# Mutating a nanobody against HslJ

The target is the heat shock protein HslJ from Pseudoalteromonas.

Target sequence: MALSGCISTGKVDTEALKYSAWQLQSINGQNITQLQSDAGLGEKPIDIRFIDALQVNGFAGCNRFFGEGEIVEGQLKVKNLGMTRKYCGEEIAQVESQLINQLQIGVLLEVNANKLTLKGKPQFSFIKQ

Starting nanobody, numbered sequentially: QVQLQESGGGLVQPGGSLRLSCAASGFTFPPYIMGWFRQAPGKEREFVAASISLLGTTNYADSVKGRFTISTDNAKNTVYLQMNSLNSGDTAVYYCAAKVSLRGSSSRPEDYAYWGQGTQVTVSS

Predicted structure:
């Protein structure tokens, strides 16, 4: 019996995401150097964290965010996304806006044991923590 | 150790052109924000242009838009400033700078961690 793979639609193993944390490594293939410390608080890396049921939280560069992740046809979408409202400068605000917009609209997700990629424009690549 | 070295300054007539270069060395990774600033005698150092290679964008001071172009050659770790249609208001020492944080602003000199020694540009009638 020749079996079609049409029932298996996603490349994403949601079990691999359970209780995982991912730190941003590159944007469009350009490596991110560690951000310089600010005002005694230190610079925090951009990250995405998953808990059970794909609840999501993270740091988008200036603000923390949280929401309810779902994966449909390989796309990650974060519903009911909530976020703090600080301003840290124009360039980091643009990075943050681009990341958050992809998560809100839905973005093709590629995951392996050590790397998570949001395949949007720009492309965000993360390494497992 | 990190070093930035400008070159290409000089004396030029009004309406003329110059191309400044800034060679960068000592970075573990190329900085993704490079800027040009200038300082005339008796004035504050002012923003001229920045290349934000990570975002694929450039920023220019209003006074130089359309006349100056910032560009990069990552293979040589070099940033350039092409300056056209020069006038007497462009006379200054020009500094190359590198910003290693995305926080703050690419137009604020205080937010840049590394600086070159400067190259003089003089526009004389």
């Amino acid at each position: 019996m020749a079996l079609s793979g049409c029932i298996s639609t996603g490349k994403v193993d949601t079990e691999a995401l359970k209780y995982s944390a991912w730190q941003l490594q590159s944007i469009n293939g350009q490596n991110i150097t560690q951000l310089q410390s600010d005002a005694g608080l230190g610079e925090k890396p951009i990250d995405i964290r998953f808990i059970d049921a794909l609840q999501v939280n993270g740091f988008a560069g200036c603000n923390r965010f949280f929401g309810e992740g779902e994966i449909v046809e390989g796309q990650l979408k974060v519903k009911n996304l909530g976020m703090t409202r600080k301003y840290c400068g124009e360039e980091i605000a643009q990075v943050e806006s681009q990341l958050i917009n992809q998560l809100q609209i839905g973005v093709l997700l590629e995951v392996n044991a050590n790397k998570l990629t949001l395949k949007g424009k720009p492309q965000f690549s993360f390494i497992k923590q | 150790q990190v070093q930035l070295q400008e070159s290409g300054g000089g004396l030029v007539q009004p309406g003329g052109s110059l191309r400044l270069s800034c060679a960068a060395s000592g970075f573990t990774f190329p900085p993704y924000i490079m800027g040009w600033f200038r300082q005339a005698p008796g004035k504050e150092r002012e923003f001229v242009a920045a290349s934000i290679s990570l975002l694929g964008t450039t920023n220019y001071a209003d006074s130089v838009k359309g006349r100056f172009t910032i560009s990069t050659d990552n293979a040589k770790n070099t940033v350039y400033l092409q300056m056209n249609s020069l006038n007497s208001g462009d006379t200054a020492v020009y500094y190359c700078a590198a910003k290693v944080s995305l926080r703050g602003s690419s137009s604020r000199p205080e937010d840049y961690a590394y600086w070159g020694q400067g190259t003089q540009v003089t526009v004389s009638s």

All structures and binding effects here come from computation rather than measurement.

## Trial 1: G104T/A113I

In the binder's CDR3, G104 hydrogen-bonds backbone to backbone with target C88, and A113 grazes target Q36. Does G104T/A113I loosen the predicted hold?

Result: Yes, greatly. No reliable bound structure emerges. Threonine may distort a backbone that glycine accommodates, though A113I could also be responsible.

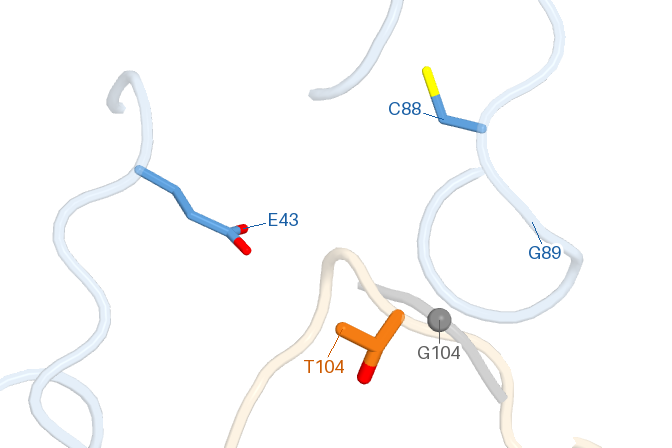
G104T near target E43, C88 and G89, with the old side chain gray, the new one orange and target residues blue. Throughout, dashed lines are the polar contacts of just the one model drawn; the text counts only contacts that most of the models share.

## Trial 2: I52F/P109A

I52, in CDR2, rests against target E91, while P109, in CDR3, makes no lasting contact. Which way does I52F/P109A push predicted binding?

Result: Sharply upward, and this becomes the running best. The binder shifts, and F52 covers target E91, Q94 and V95. Binder L55 gains target P122, and binder T57 gains target Q94. The broad ring plausibly suits this helix face, although A109, still without steady contacts, might help by reshaping its loop.

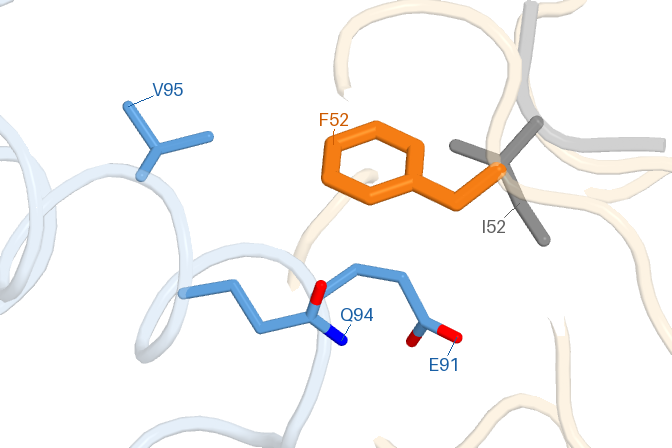
I52F beside target E91, Q94 and V95.

## Trial 3: F29S/V100Y

F29, in CDR1, lies against target Q34 and D38, while V100, in CDR3, brushes target L35 and G40. Is F29S/V100Y a good or bad idea for predicted binding?

Result: Neither; it holds about steady. S29 only skims target Q34, which Y100 now leans on. The changes may offset each other or simply matter little.

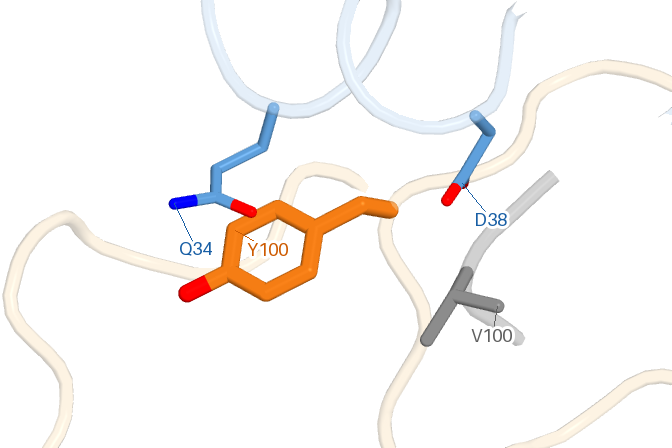
V100Y with target Q34 and D38.

## Trial 4: F52N/S53T

F52 covers target E91, Q94 and V95, and its neighbor S53 just reaches target Q30. What is the predicted verdict on F52N/S53T?

Result: Unfavorable, with much weaker binding. N52 hydrogen-bonds to target E91 but gives up the packing, and T53's backbone bonds to target Q30. Binder R103 and G104 lose their bonds to the target's backbone. The missing ring is a likely cause, though not isolated here.

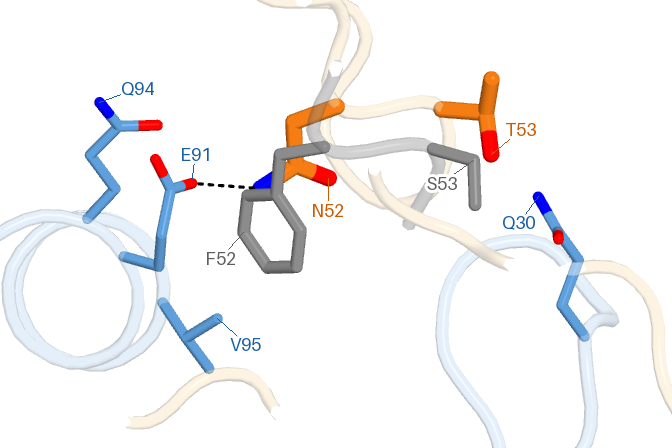
F52N/S53T with target Q30, E91, Q94 and V95.

## Trial 5: N59M/S106R

N59, in CDR2, grazes target E90, and S106, in CDR3, hydrogen-bonds to target E91. How does N59M/S106R fare against the running best?

Result: It is predicted to fare worse. M59 finds no stable partner, while binder R106 and K99 both form salt bridges with target E91. Pairing charges may not repay the cost of stripping away their water, but either mutation could explain the loss.

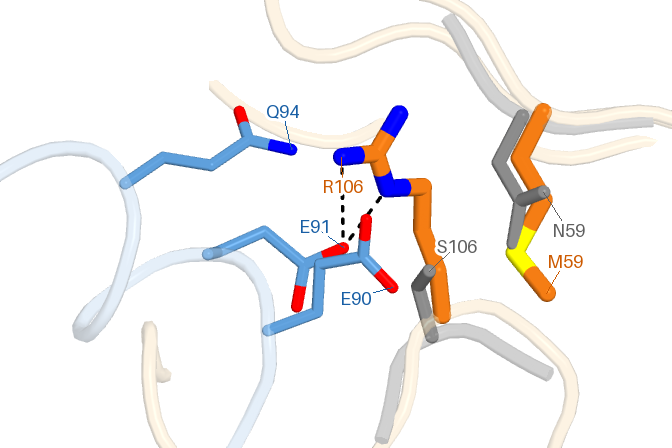
S106R/N59M near target E90, E91 and Q94.

## Trial 6: V100Y

V100 has only glancing contact with target L35 and G40. Does V100Y on its own weaken the modelled grip?

Result: No, it is essentially unaffected. Y100 merely brushes target L35, so the ring apparently finds little to hold. This suggests that F29S also cost little in trial 3.

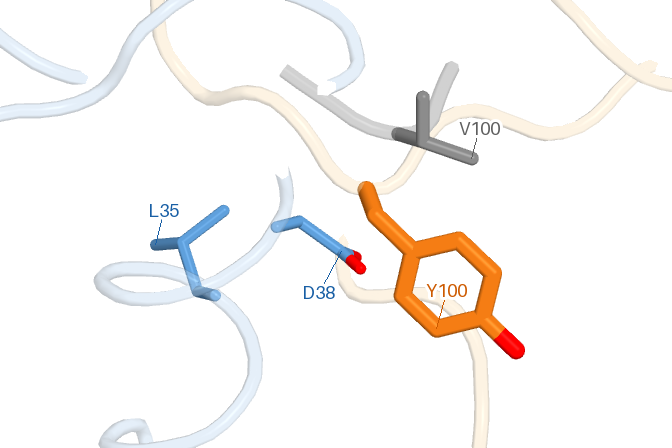
V100Y with target L35 and D38.

## Trial 7: F52M

F52 spans target E91, Q94 and V95. In which direction does F52M move predicted binding?

Result: Steeply downward. M52 keeps target E91 and Q94 but misses V95, and binder T57 stops packing against target Q94. This single change shows that F52 matters in the prediction. A flexible hydrophobic chain seems a poor substitute for a broad, rigid ring.

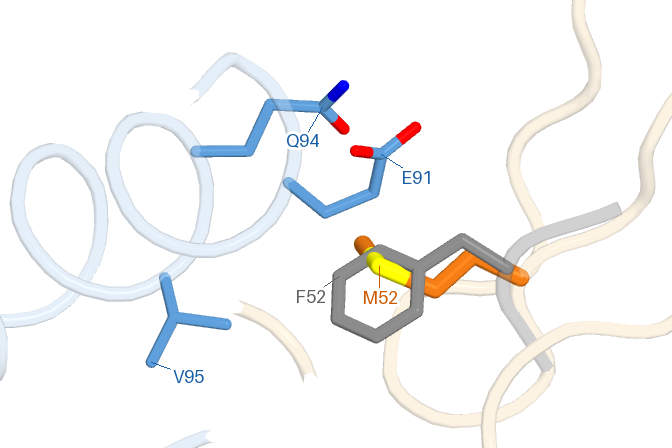
F52M beside target E91, Q94 and V95.

## Trial 8: S53E/S106I

S53 skims target Q30, and S106 hydrogen-bonds to target E91. Is S53E/S106I a good move or a bad one?

Result: A bad one; predicted binding drops sharply. E53 has no steady partner. I106 leans on target E90 and bonds to E91 through its backbone, while binder F52 loses target V95 and binder L55 loses target P122. The added charge, the lost hydroxyl or both may unsettle the packing.

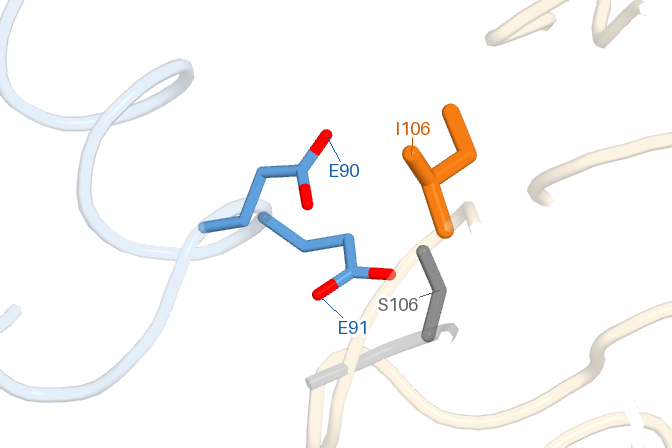
S106I with target E90 and E91.

## Trial 9: L102K

L102, in CDR3, nestles among target L35, L41 and I92 and makes backbone hydrogen bonds with target G40 and I92. What is the verdict on L102K?

Result: Unfavorable, with far weaker predicted binding. The complex cannot be modelled with confidence. Lysine probably pays heavily for bringing a charge into this hydrophobic cluster.

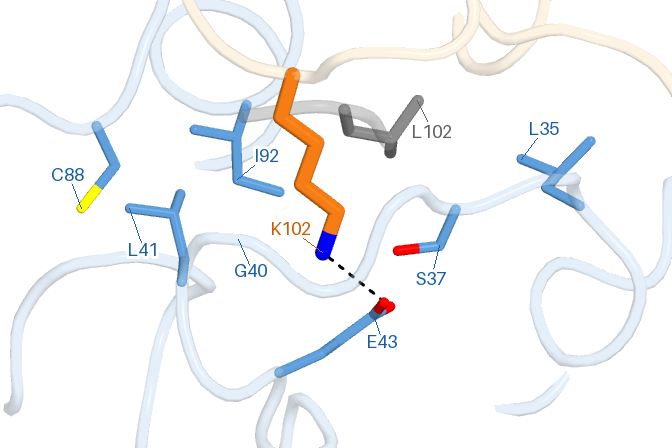
L102K amid target L35, S37, G40, L41, E43, C88 and I92.

## Trial 10: F29R/Y32R

F29 contacts target Q34 and D38. Y32, also in CDR1, rests on target Q30 and L35 and hydrogen-bonds to the backbone of target N31. How does F29R/Y32R compare with the running best?

Result: It fares much worse in the prediction. R29 only grazes target T33 and Q34, and R32 keeps the hydrogen bond without the packing. Long, charged side chains may fit poorly here, though their effects cannot be separated.

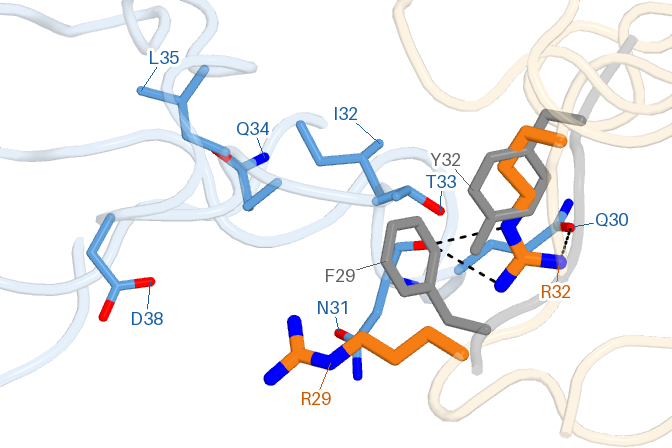
Y32R/F29R near target Q30, N31, I32, T33, Q34, L35 and D38.

## Trial 11: L54Y/S106V

L54, in CDR2, sits against target I27, Q30 and I32, while S106 hydrogen-bonds to target E91. Does L54Y/S106V reduce the predicted hold?

Result: Yes, severely. The binder finds no convincing placement. Tyrosine may crowd the leucine's site, and valine lacks serine's hydroxyl, so either could be at fault.

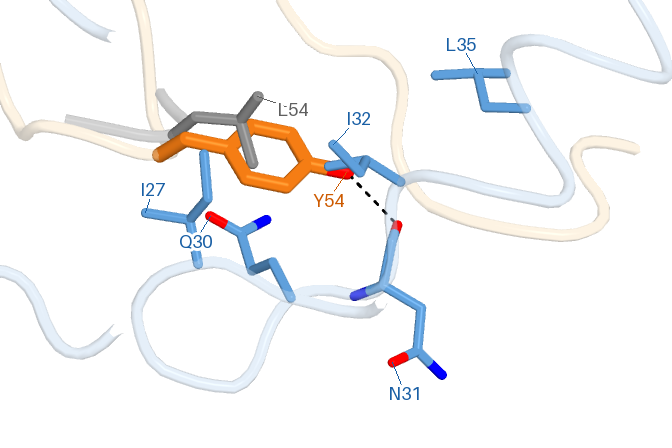
L54Y with target I27, Q30, N31, I32 and L35.

## Trial 12: I33F/F52S

Binder I33, in CDR1, touches target E91, which F52 covers along with Q94 and V95. Where does I33F/F52S send predicted binding?

Result: Far downward. No dependable complex emerges. Losing the ring at binder position 52 fits the earlier declines, and a new ring at 33 apparently cannot compensate and may itself interfere.

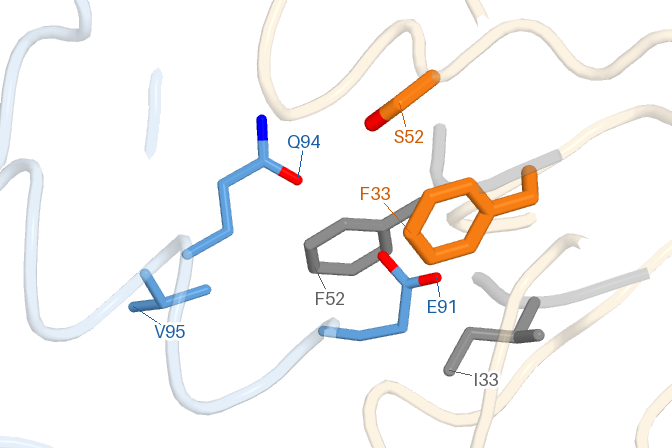
F52S/I33F beside target E91, Q94 and V95.

## Trial 13: L54F/R103L

L54 contacts target I27, Q30 and I32. R103, in CDR3, lies along target E43, C88 and I92, forming a salt bridge with E43 and a hydrogen bond to the backbone of target G61. Is L54F/R103L a good or bad idea?

Result: Bad; predicted binding falls steeply. The binder's position becomes uncertain. Leucine cannot make arginine's polar bonds, and a ring at 54 may again be too bulky, but neither change is tested alone.

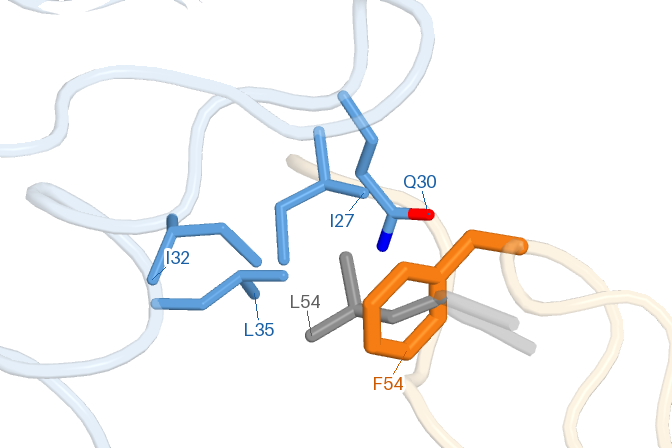
L54F with target I27, Q30, I32 and L35.

## Trial 14: L102V

L102 packs among target L35, L41 and I92, with backbone bonds to target G40 and I92. What is the predicted verdict on L102V?

Result: Unfavorable, by a large margin. V102 still touches all three hydrophobic residues and adds target E91, but both backbone bonds disappear. Shorter and branched nearer the backbone, valine probably cannot pack while keeping the loop aligned.

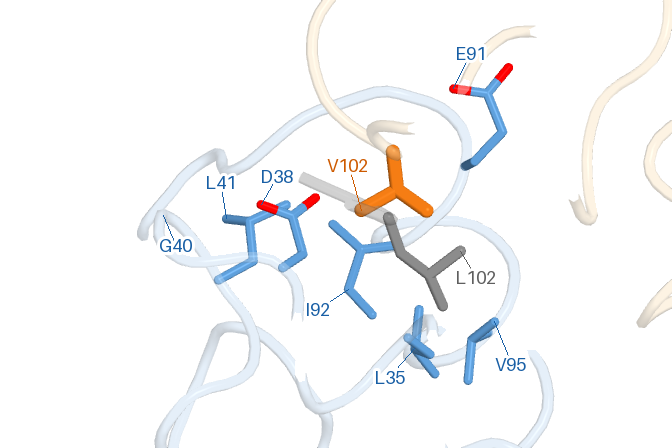
L102V amid target L35, D38, G40, L41, E91, I92 and V95.

## Trial 15: S53D

S53 lightly touches target Q30. How does S53D fare against the running best?

Result: Worse, according to the prediction. D53 still just reaches target Q30, and binder S101 gains a hydrogen bond to target E43, so the contacts do not explain the decline. An unpaired negative charge may be costly here, consistent with trial 8.

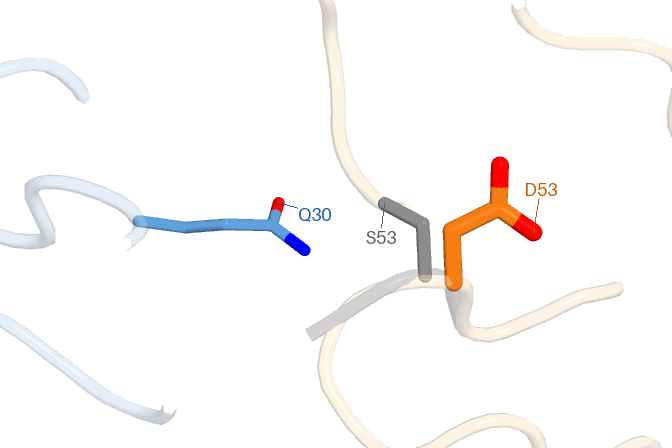
S53D beside target Q30.

## Trial 16: Y32N

Binder Y32 leans on target Q30 and L35 and hydrogen-bonds to the backbone of target N31. Does Y32N loosen the predicted hold?

Result: No, the hold becomes firmer, and this is the new running best. The binder shifts. N32 keeps the bond to target N31, packs against target I32 and T33, and hydrogen-bonds to T33's backbone and side chain. Binder F29 moves onto target N31 and Q36, and binder S53 bonds to target Q30. A compact amide probably lets CDR1 settle against polar groups that tyrosine and arginine engage less well.

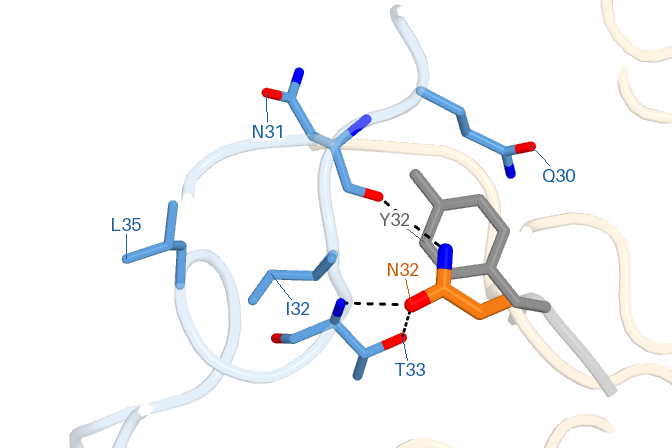
Y32N with target Q30, N31, I32, T33 and L35.

## The final design

The overall best carries Y32N/I52F/P109A. It is predicted to bind far better than the starting nanobody, with a confidently modelled interface.

Final sequence: QVQLQESGGGLVQPGGSLRLSCAASGFTFPPNIMGWFRQAPGKEREFVAASFSLLGTTNYADSVKGRFTISTDNAKNTVYLQMNSLNSGDTAVYYCAAKVSLRGSSSRAEDYAYWGQGTQVTVSS

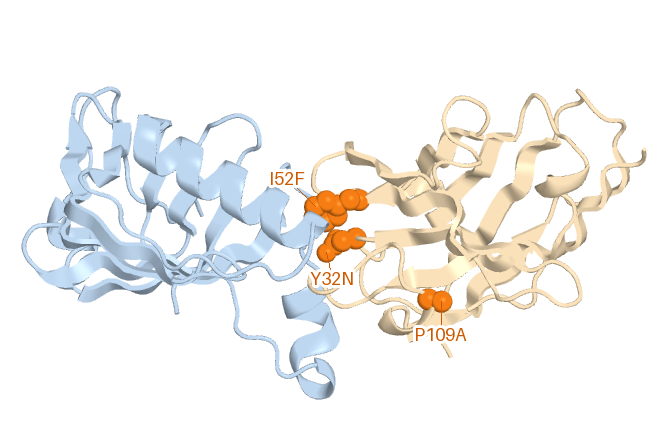
The final complex, with the target pale blue, the binder pale orange and side chains that differ from the start as orange spheres.

## What HslJ wants from a binder

The clearest predicted preferences are for three binder residues: phenylalanine at 52, covering target E91, Q94 and V95; leucine at 102, packing and backbone-bonding with target I92; and asparagine at 32, hydrogen-bonding to target N31 and T33.

On less direct evidence, from paired mutations, the predictions favor keeping binder L54 against target I27 and I32, binder R103 and G104 beside target C88, and binder S106 bonded to target E91. Binder position 100 tolerates valine or tyrosine.

The predictions discourage smaller or more flexible replacements for F52, charge or shortening at 102, acidic residues at 53, and possibly rings at 54. Here, a new salt bridge or a similarly hydrophobic substitute is no guarantee of better predicted binding; shape and backbone hydrogen bonds appear to count for more.